Interviewer: The target is methylated-DNA--[protein]-cysteine S-methyltransferase from Alcaligenaceae.

Target sequence: MSSTTPIIYYASAKTDIATVLVATLNEEIYSISLGDSEKEPLQDLRDYVAEHLSDADIHKADKNNQLLNQSLKLLTDYLSSPSVATYKKMQKLPLYIEGTEFQKKVWHVLKDIPVGKTASYSEIAHHIGSPKAVRAVANACAHNRHGIVVPCHRVLRSDGGISGYRWGVERKKQIIALEAKAV

Starting minibinder sequence: MELDDDQYRLFRRLMALFKYRLRRRRAEGFVSNSMLMDIWIELADEFDDEMDDDLYDFFYDEMRRYYRRFQ

The predicted pose of the binder on its target:
């Protein structure tokens, strides 16, 4: 009894700055993505699953999915009015983490950047003991599939410039600004 | 811009590869910012040993500029 089709469940909710789509695999959050509507994040989910978990089925969740309900409530509350308290609750969400050991190290360190603060890619590289790996840190940030909870939006170039964001540079600016007001 | 001849030749090649991969994704449907980032990561990884830091930043900026017009 070892073979079952993996099932990814998803749901989304609108906020002023984005539609947030959360996907789960088993009892872990598979991804958190942002878009103008459900369309773009759902297509991104389908594409990613086809490449990385090709035998999985993707289903829209019903209203009884407790992990999705909890996750969307925390994310929508946070994006409406960020707070340290809400972010601490989000940090306890069970994440499905898939990546290289270097990527996991980067993502772990990102969670230590406080709400309302930012860090440079260079600072992250120094913190993880690989001070010359600035480009590798930037690439690890770009690989992040758990928006907001793993806070790659809080990472900037050393000159304070925004290099990029998987869910759009303008959205990254909006989230940084919203978090700055919370502190 | 501070690209030498070899880096500028590489930039031209990178942009051609990027445009090709973008067109392929477009033929399959719309292209999200997430898909753009995937193409960029693929090319950045493939050519990491060949790109200096100036080219890395320049290519990223030019790719974003092209994508904004592509939308």
């Amino acid at each position: 009894m070892s073979s079952t089709t993996p099932i990814i469940y998803y749901a989304s909710a609108k906020t002023d700055i984005a539609t947030v789509l959360v996907a789960t695999l088993n009892e872990e959050i598979y991804s958190i993505s942002l878009g103008d509507s459900e369309k773009e994040p759902l297509q991104d989910l389908r594409d990613y699953v086809a490449e990385h978990l090709s035998d999985a089925d993707i289903h829209k969740a019903d209203k009884n999915n407790q992990l999705l309900n909890q996750s969307l409530k925390l994310l929508t509350d946070y994006l409406s009015s960020p707070s340290v308290a809400t972010y601490k609750k989000m940090q306890k969400l069970p994440l499905y983490i898939e990546g290289t050991e270097f990527q996991k190290k980067v993502w772990h360190v990102l969670k230590d950047i406080p709400v309302g603060k930012t860090a440079s890619y260079s600072e992250i590289a120094h913190h993880i003991g690989s001070p010359k790996a600035v480009r590798a840190v930037a690439n690890a940030c770009a690989h992040n599939r758990h928006g907001i909870v793993v806070p790659c939006h809080r990472v900037l170039r050393s000159d304070g410039g925004i290099s990029g964001y998987r869910w759009g540079v303008e959205r990254k600016k909006q989230i940084i600004a919203l978090e700055a007001k919370a502190v | 811009m501070e690209l030498d001849d070899d880096q500028y030749r590489l930039f031209r090649r990178l942009m051609a590869l990027f445009k090709y991969r973008l067109r392929r994704r477009r033929a399959e449907g719309f292209v999200s910012n997430s898909m753009l980032m995937d193409i960029w990561i693929e090319l950045a990884d493939e050519f990491d040993d060949e790109m200096d830091d100036d080219l890395y930043d320049f290519f990223y900026d030019e790719m974003r500029r092209y994508y904004r017009r592509f939308q």

Designer: All the structures and binding changes discussed here are computed predictions, not experimental observations.

Interviewer: Is binding to the target diminished in the D38S mutant?

Designer: Yes, predicted binding is greatly diminished, so the starting design remains the baseline. Asp38, on the binder's second helix, forms salt bridges with the target's Arg145 and Arg166. With serine there, no reliable bound arrangement emerges, which suggests that a short, neutral side chain cannot replace that negative charge.

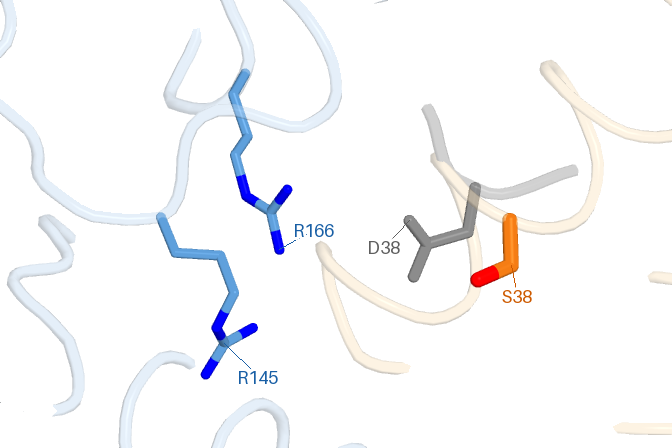
D38S is shown with the old side chain in gray, the new one in orange, and target residues Arg145 and Arg166 in blue. The close-ups each come from a single predicted structure, whose polar contacts are dashed; a bond that most other predictions lack is treated as absent in the text.

Interviewer: What is your verdict on S32T: a help, a hindrance, or neither?

Designer: A predicted help, and it becomes the baseline. The binder's loop residue Ser32 rests against the target's Glu40 and hydrogen-bonds to its Asp44. Threonine keeps these contacts and also packs against Asp44, probably thanks to its extra methyl group.

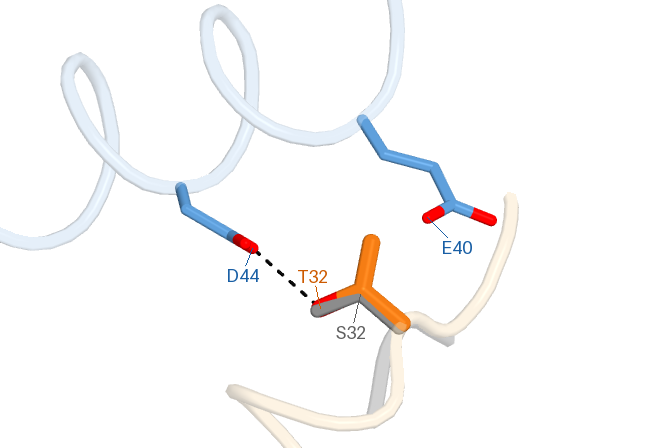
S32T is shown with target residues Glu40 and Asp44.

Interviewer: Would swapping the baseline for N33Y+M35Y+D53E improve the binder?

Designer: No, it is a large predicted setback. In the baseline, Asn33 hydrogen-bonds to the target backbone at Tyr165 and Arg166, Met35 grazes a target helix, and Asp53 pairs with the target's Arg135. The mutant cannot be placed on the target with confidence. Bulky tyrosines may crowd the interface, but no single edit can be blamed.

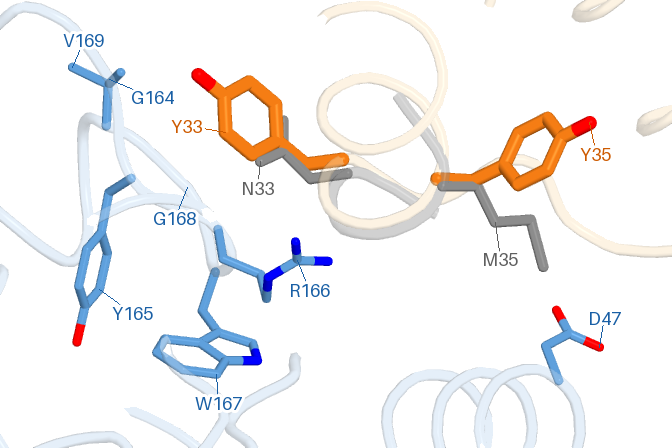
N33Y and M35Y are laid onto the baseline's pose, with target residues including Asp47, Tyr165 and Arg166.

Interviewer: Does D57F impair binding?

Designer: No, it improves predicted binding and is carried forward. Asp57, on the binder's third helix, has no lasting target contact, whereas phenylalanine nestles against the target's Tyr121, Val134, Ala138 and Ser163. Covering this largely nonpolar patch seems to outweigh the hydrogen bonds lost at the binder's Asp45 and Tyr60.

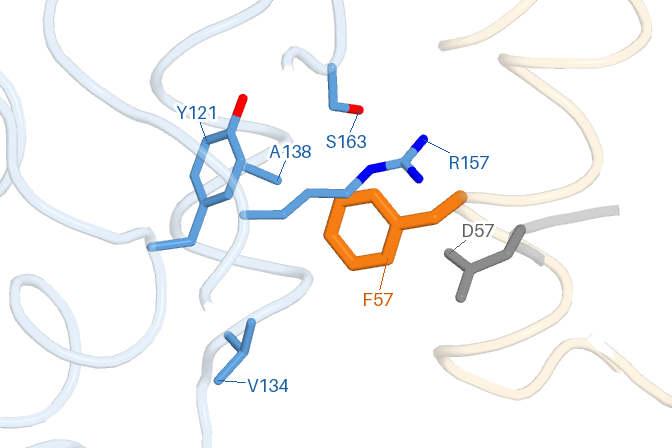
D57F is shown with target residues Tyr121, Val134, Ala138, Arg157 and Ser163.

Interviewer: Is binding diminished in the F30L mutant?

Designer: No, it is essentially undiminished in the prediction, and the baseline stays. The binder's loop residue Phe30 lies against the target's Lys39, Glu40 and Gln43. Leucine gives up Gln43 but apparently supplies enough nonpolar surface along the others.

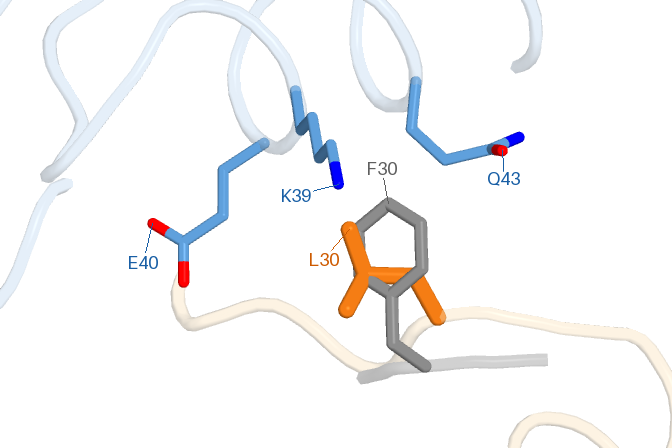
F30L is shown with target residues Lys39, Glu40 and Gln43.

Interviewer: Is I41G a help, a hindrance, or neither?

Designer: A hindrance to predicted binding. Ile41, on the binder's second helix, sits against the target's Ala142 and His143, while glycine only brushes Asn139 and His143. Removing the side chain probably leaves a gap, and glycine may also destabilize the helix.

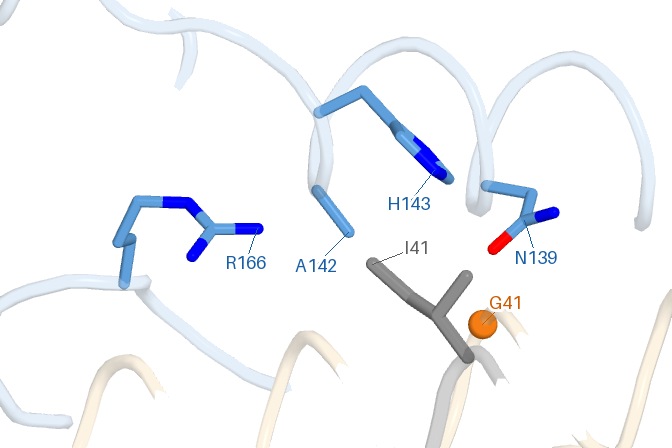
I41G is shown with target residues Asn139, Ala142, His143 and Arg166.

Interviewer: Would moving to D38L+I41E+D45N be an improvement?

Designer: No, a computed setback. Leu38 loses the salt bridges to the target's Arg145 and Arg166. Glu41 hydrogen-bonds to the target's Asn139 and His143 but leaves Ala142, and Asn45 finds no steady partner. The binder also shifts, drawing its loop away from the target's Lys39 and Glu40. Losing Asp38 is a plausible cause, given D38S, though it is not isolated here.

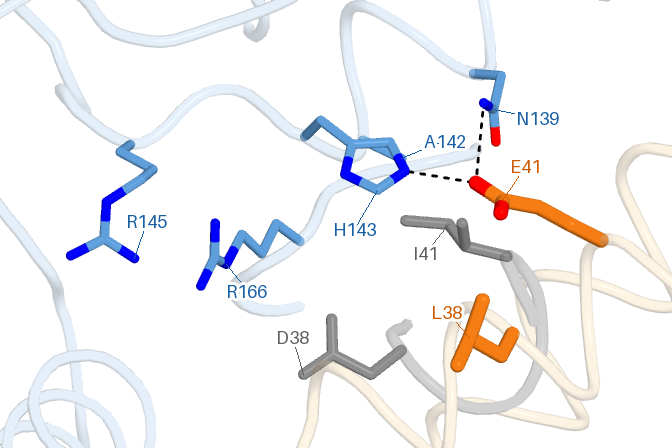
I41E and D38L are shown with target residues Asn139, Ala142, His143, Arg145 and Arg166.

Interviewer: Does I41L+E42A+R64E impair binding?

Designer: No, modelled binding improves, and all three edits join the baseline. The contacts do not explain why. Like isoleucine, Leu41 meets the target's Ala142 and His143. Binder position 42 has no stable contact either way, and Glu64 leans on the target's Val169 as arginine did. None of the edits can take the credit alone.

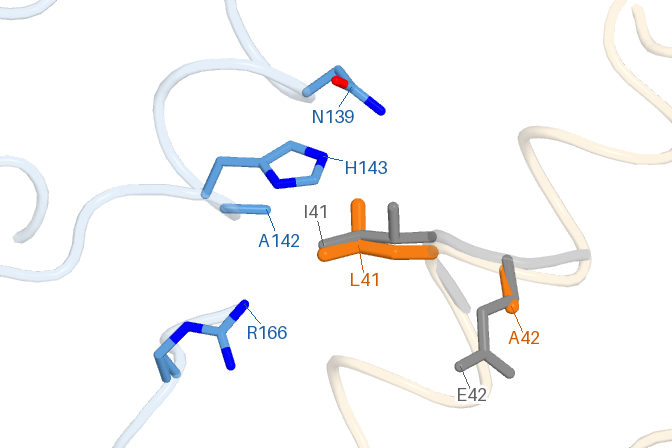
I41L and E42A are shown with target residues Asn139, Ala142, His143 and Arg166.

Interviewer: Is binding diminished with L41V?

Designer: Yes, it is predicted to diminish, so leucine stays. Valine still touches the target's His143 but no longer reaches Ala142. The binder's Asp45 and Tyr56 gain hydrogen bonds to the target's Asn139, apparently without making up the loss. Together with I41G, this suggests that position 41 needs enough reach to cover Ala142 as well.

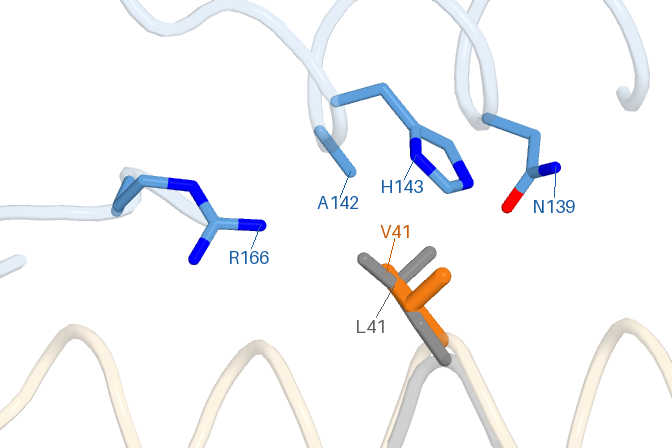
L41V is shown with target residues Asn139, Ala142, His143 and Arg166.

Interviewer: How do you judge N33Q: help, hindrance, or neither?

Designer: Neither, really, by the prediction, and it is not kept. In this baseline, Asn33 at the start of the binder's second helix rests on the target's Trp167 and Gly168. Glutamine, the same amide on a longer stem, does likewise.

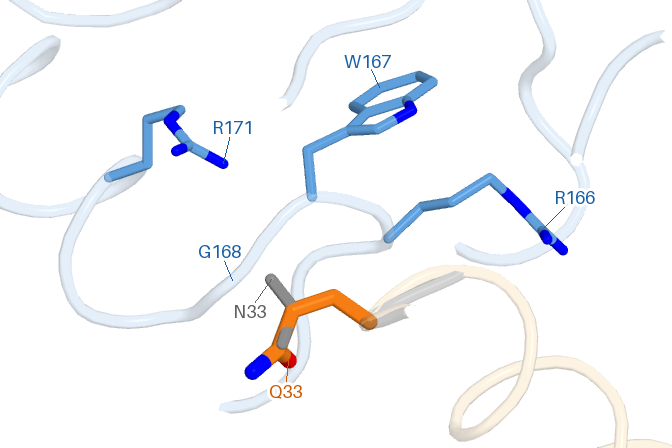
N33Q is shown with target residues Arg166, Trp167, Gly168 and Arg171.

Interviewer: Would the D6E mutant improve on the baseline?

Designer: No, it is predicted to be a lateral change. Position 6 lies on the binder's first helix, where neither aspartate nor glutamate makes sustained contact with the target, and the charge is unchanged.

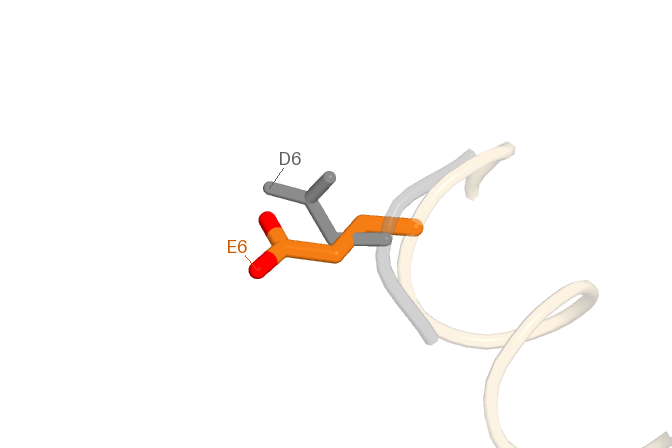
D6E is shown with no target residue near enough to draw.

Interviewer: Does F30Y+L41M+Y60V impair binding?

Designer: Yes, predicted binding is impaired. Tyr30 adds a hydrogen bond to the target backbone at Lys39, and Met41 keeps leucine's partners. However, Val60 only skims the target's Gly164, where Tyr60 had rested, and the binder's Asp38 loses its salt bridge to the target's Arg145. Those losses may outweigh the gain, but the edits' effects cannot be separated.

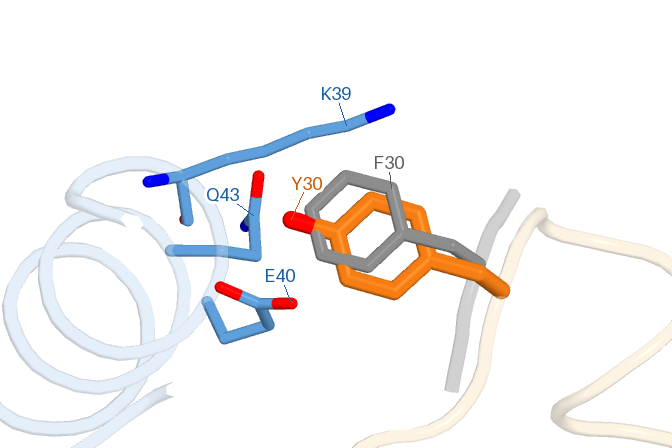
F30Y is shown with target residues Lys39, Glu40 and Gln43.

Interviewer: Is binding diminished in the R68I mutant?

Designer: No, computed binding is about the same, and the baseline stands. The binder's Arg68 makes only glancing contact with the target's Glu170, and isoleucine makes none that lasts, so there seems to be little to lose.

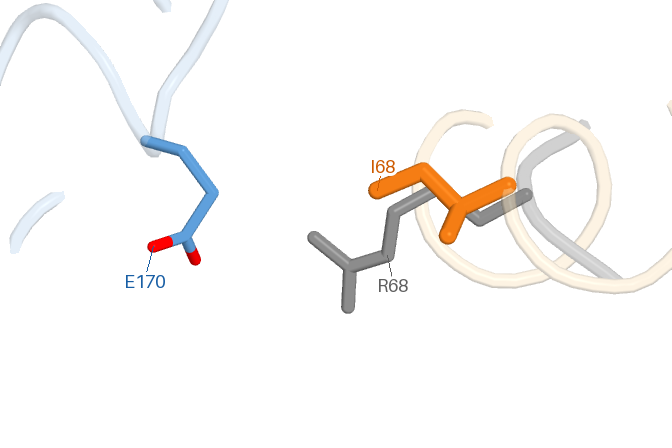
R68I is shown with target residue Glu170.

Interviewer: What is your verdict on N33Q+D45S+R68K: help, hindrance, or neither?

Designer: Neither, as modelled. Gln33 stays against the target's Trp167 and Gly168, and binder position 45 lacks a steady partner before and after. Lys68 does form a salt bridge with the target's Glu170, but it brings no clear benefit, perhaps because water competes for charges at the edge of an interface.

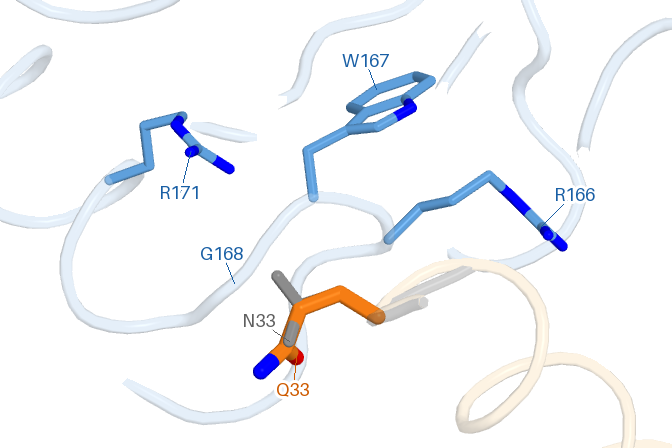
N33Q is shown beside target residues Arg166, Trp167, Gly168 and Arg171.

Interviewer: Would trading the baseline for F30I+N33Q+D45S improve things?

Designer: No, the prediction is a sideways move. Ile30 holds on to the target's Lys39 and Gln43 while letting go of Glu40, and Gln33 and Ser45 behave as in the previous mutant. Position 30 again appears to tolerate a smaller hydrophobic side chain.

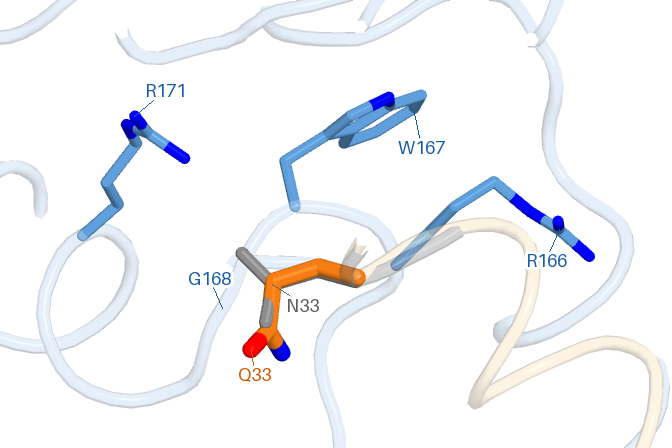
The N33Q edit of this mutant is shown with target residues Arg166, Trp167, Gly168 and Arg171.

Interviewer: Does F30L+S34L+E64N impair binding?

Designer: Yes, predicted binding is severely impaired. The binder's Ser34 hydrogen-bonds to the target's Arg166 through both backbone and side chain. Leucine still touches the target's Asp44 and Arg166, but those bonds vanish, as do the salt bridges from the binder's Asp38, one helical turn away. Leu30 retains only the target's Lys39, and Asn64 scarcely reaches its Val169. Since F30L alone was neutral earlier, I suspect that Leu34 disrupts the polar network, although E64N may contribute.

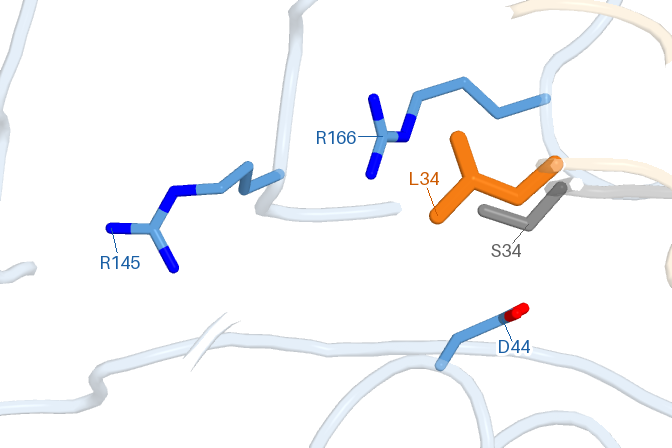
S34L is shown with target residues Asp44, Arg145 and Arg166.

Interviewer: Is binding diminished with N33I+M37I+D38Q?

Designer: Yes, it is expected to diminish. Ile33 loses the target's Trp167. The binder's Met37 spans the target's Ala142, Gly164, Tyr165 and Arg166, whereas the shorter, branched isoleucine reaches only Tyr165 and Arg166. Neutral Gln38 forms no salt bridges, and the binder's Ser34 loses some contacts too. This fits a need for negative charge at position 38, though any of the edits could matter.

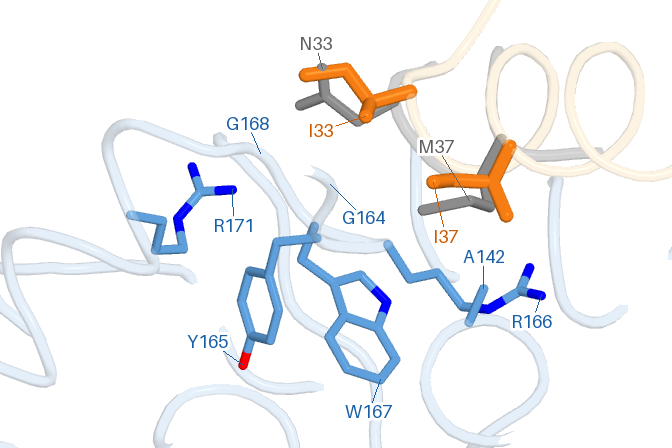
M37I and N33I are shown with target residues including Ala142, Gly164, Tyr165, Arg166 and Trp167.

Interviewer: On the present baseline, is F30L a help, a hindrance, or neither?

Designer: Neither, in the prediction, so Phe30 stays. Leucine again keeps the target's Lys39 and Glu40 and drops Gln43. That strengthens the inference that F30L by itself does not account for the large loss with F30L+S34L+E64N.

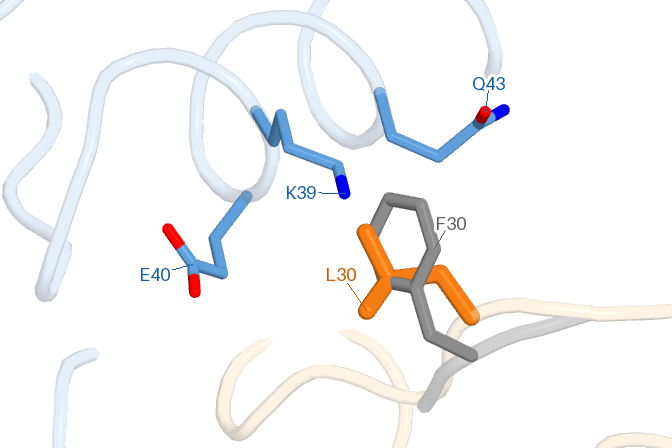
F30L is shown beside target residues Lys39, Glu40 and Gln43.

Interviewer: Which design comes out best overall?

Designer: The one carrying S32T+I41L+E42A+D57F+R64E. It is predicted to bind far better than the starting design, and its interface is modelled with confidence.

Its sequence is: MELDDDQYRLFRRLMALFKYRLRRRRAEGFVTNSMLMDIWLALADEFDDEMDDDLYFFFYDEMERYYRRFQ

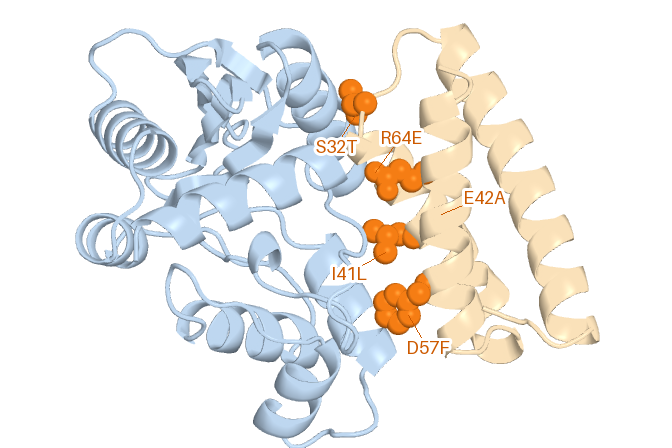
The whole final complex is shown with the target in pale blue, the binder in pale orange, and the side chains that differ from the start as orange spheres.

Interviewer: What does this target want from a binder?

Designer: The predictions favor a polar anchor at the target's Arg145 and Arg166, with aspartate at binder position 38 and probably a small hydrogen-bonding residue such as serine at 34. Acidic side chains meet other target arginines as well: the binder's Asp48 and Asp53 pair with Arg135, and its Asp61 with Arg157, though no mutant isolates their worth.

Around that anchor, they favor close packing. That means phenylalanine at binder position 57 against the target's Tyr121, Val134 and Ala138, a hydrophobic residue of leucine's size at 41 across its Ala142 and His143, and threonine at 32 beside its Asp44. The binder's Met37 and Tyr60 look worth keeping, although that evidence comes from combined edits. Binder positions 6, 30, 33, 45 and 68 accept some substitutions with little predicted effect.

The predictions argue against removing the charge at 38 or shrinking 41 and, less certainly, against adding bulky side chains at 33 to 35. They also show that an extra hydrogen bond or salt bridge need not improve a design, particularly when contacts at the anchor are lost along the way.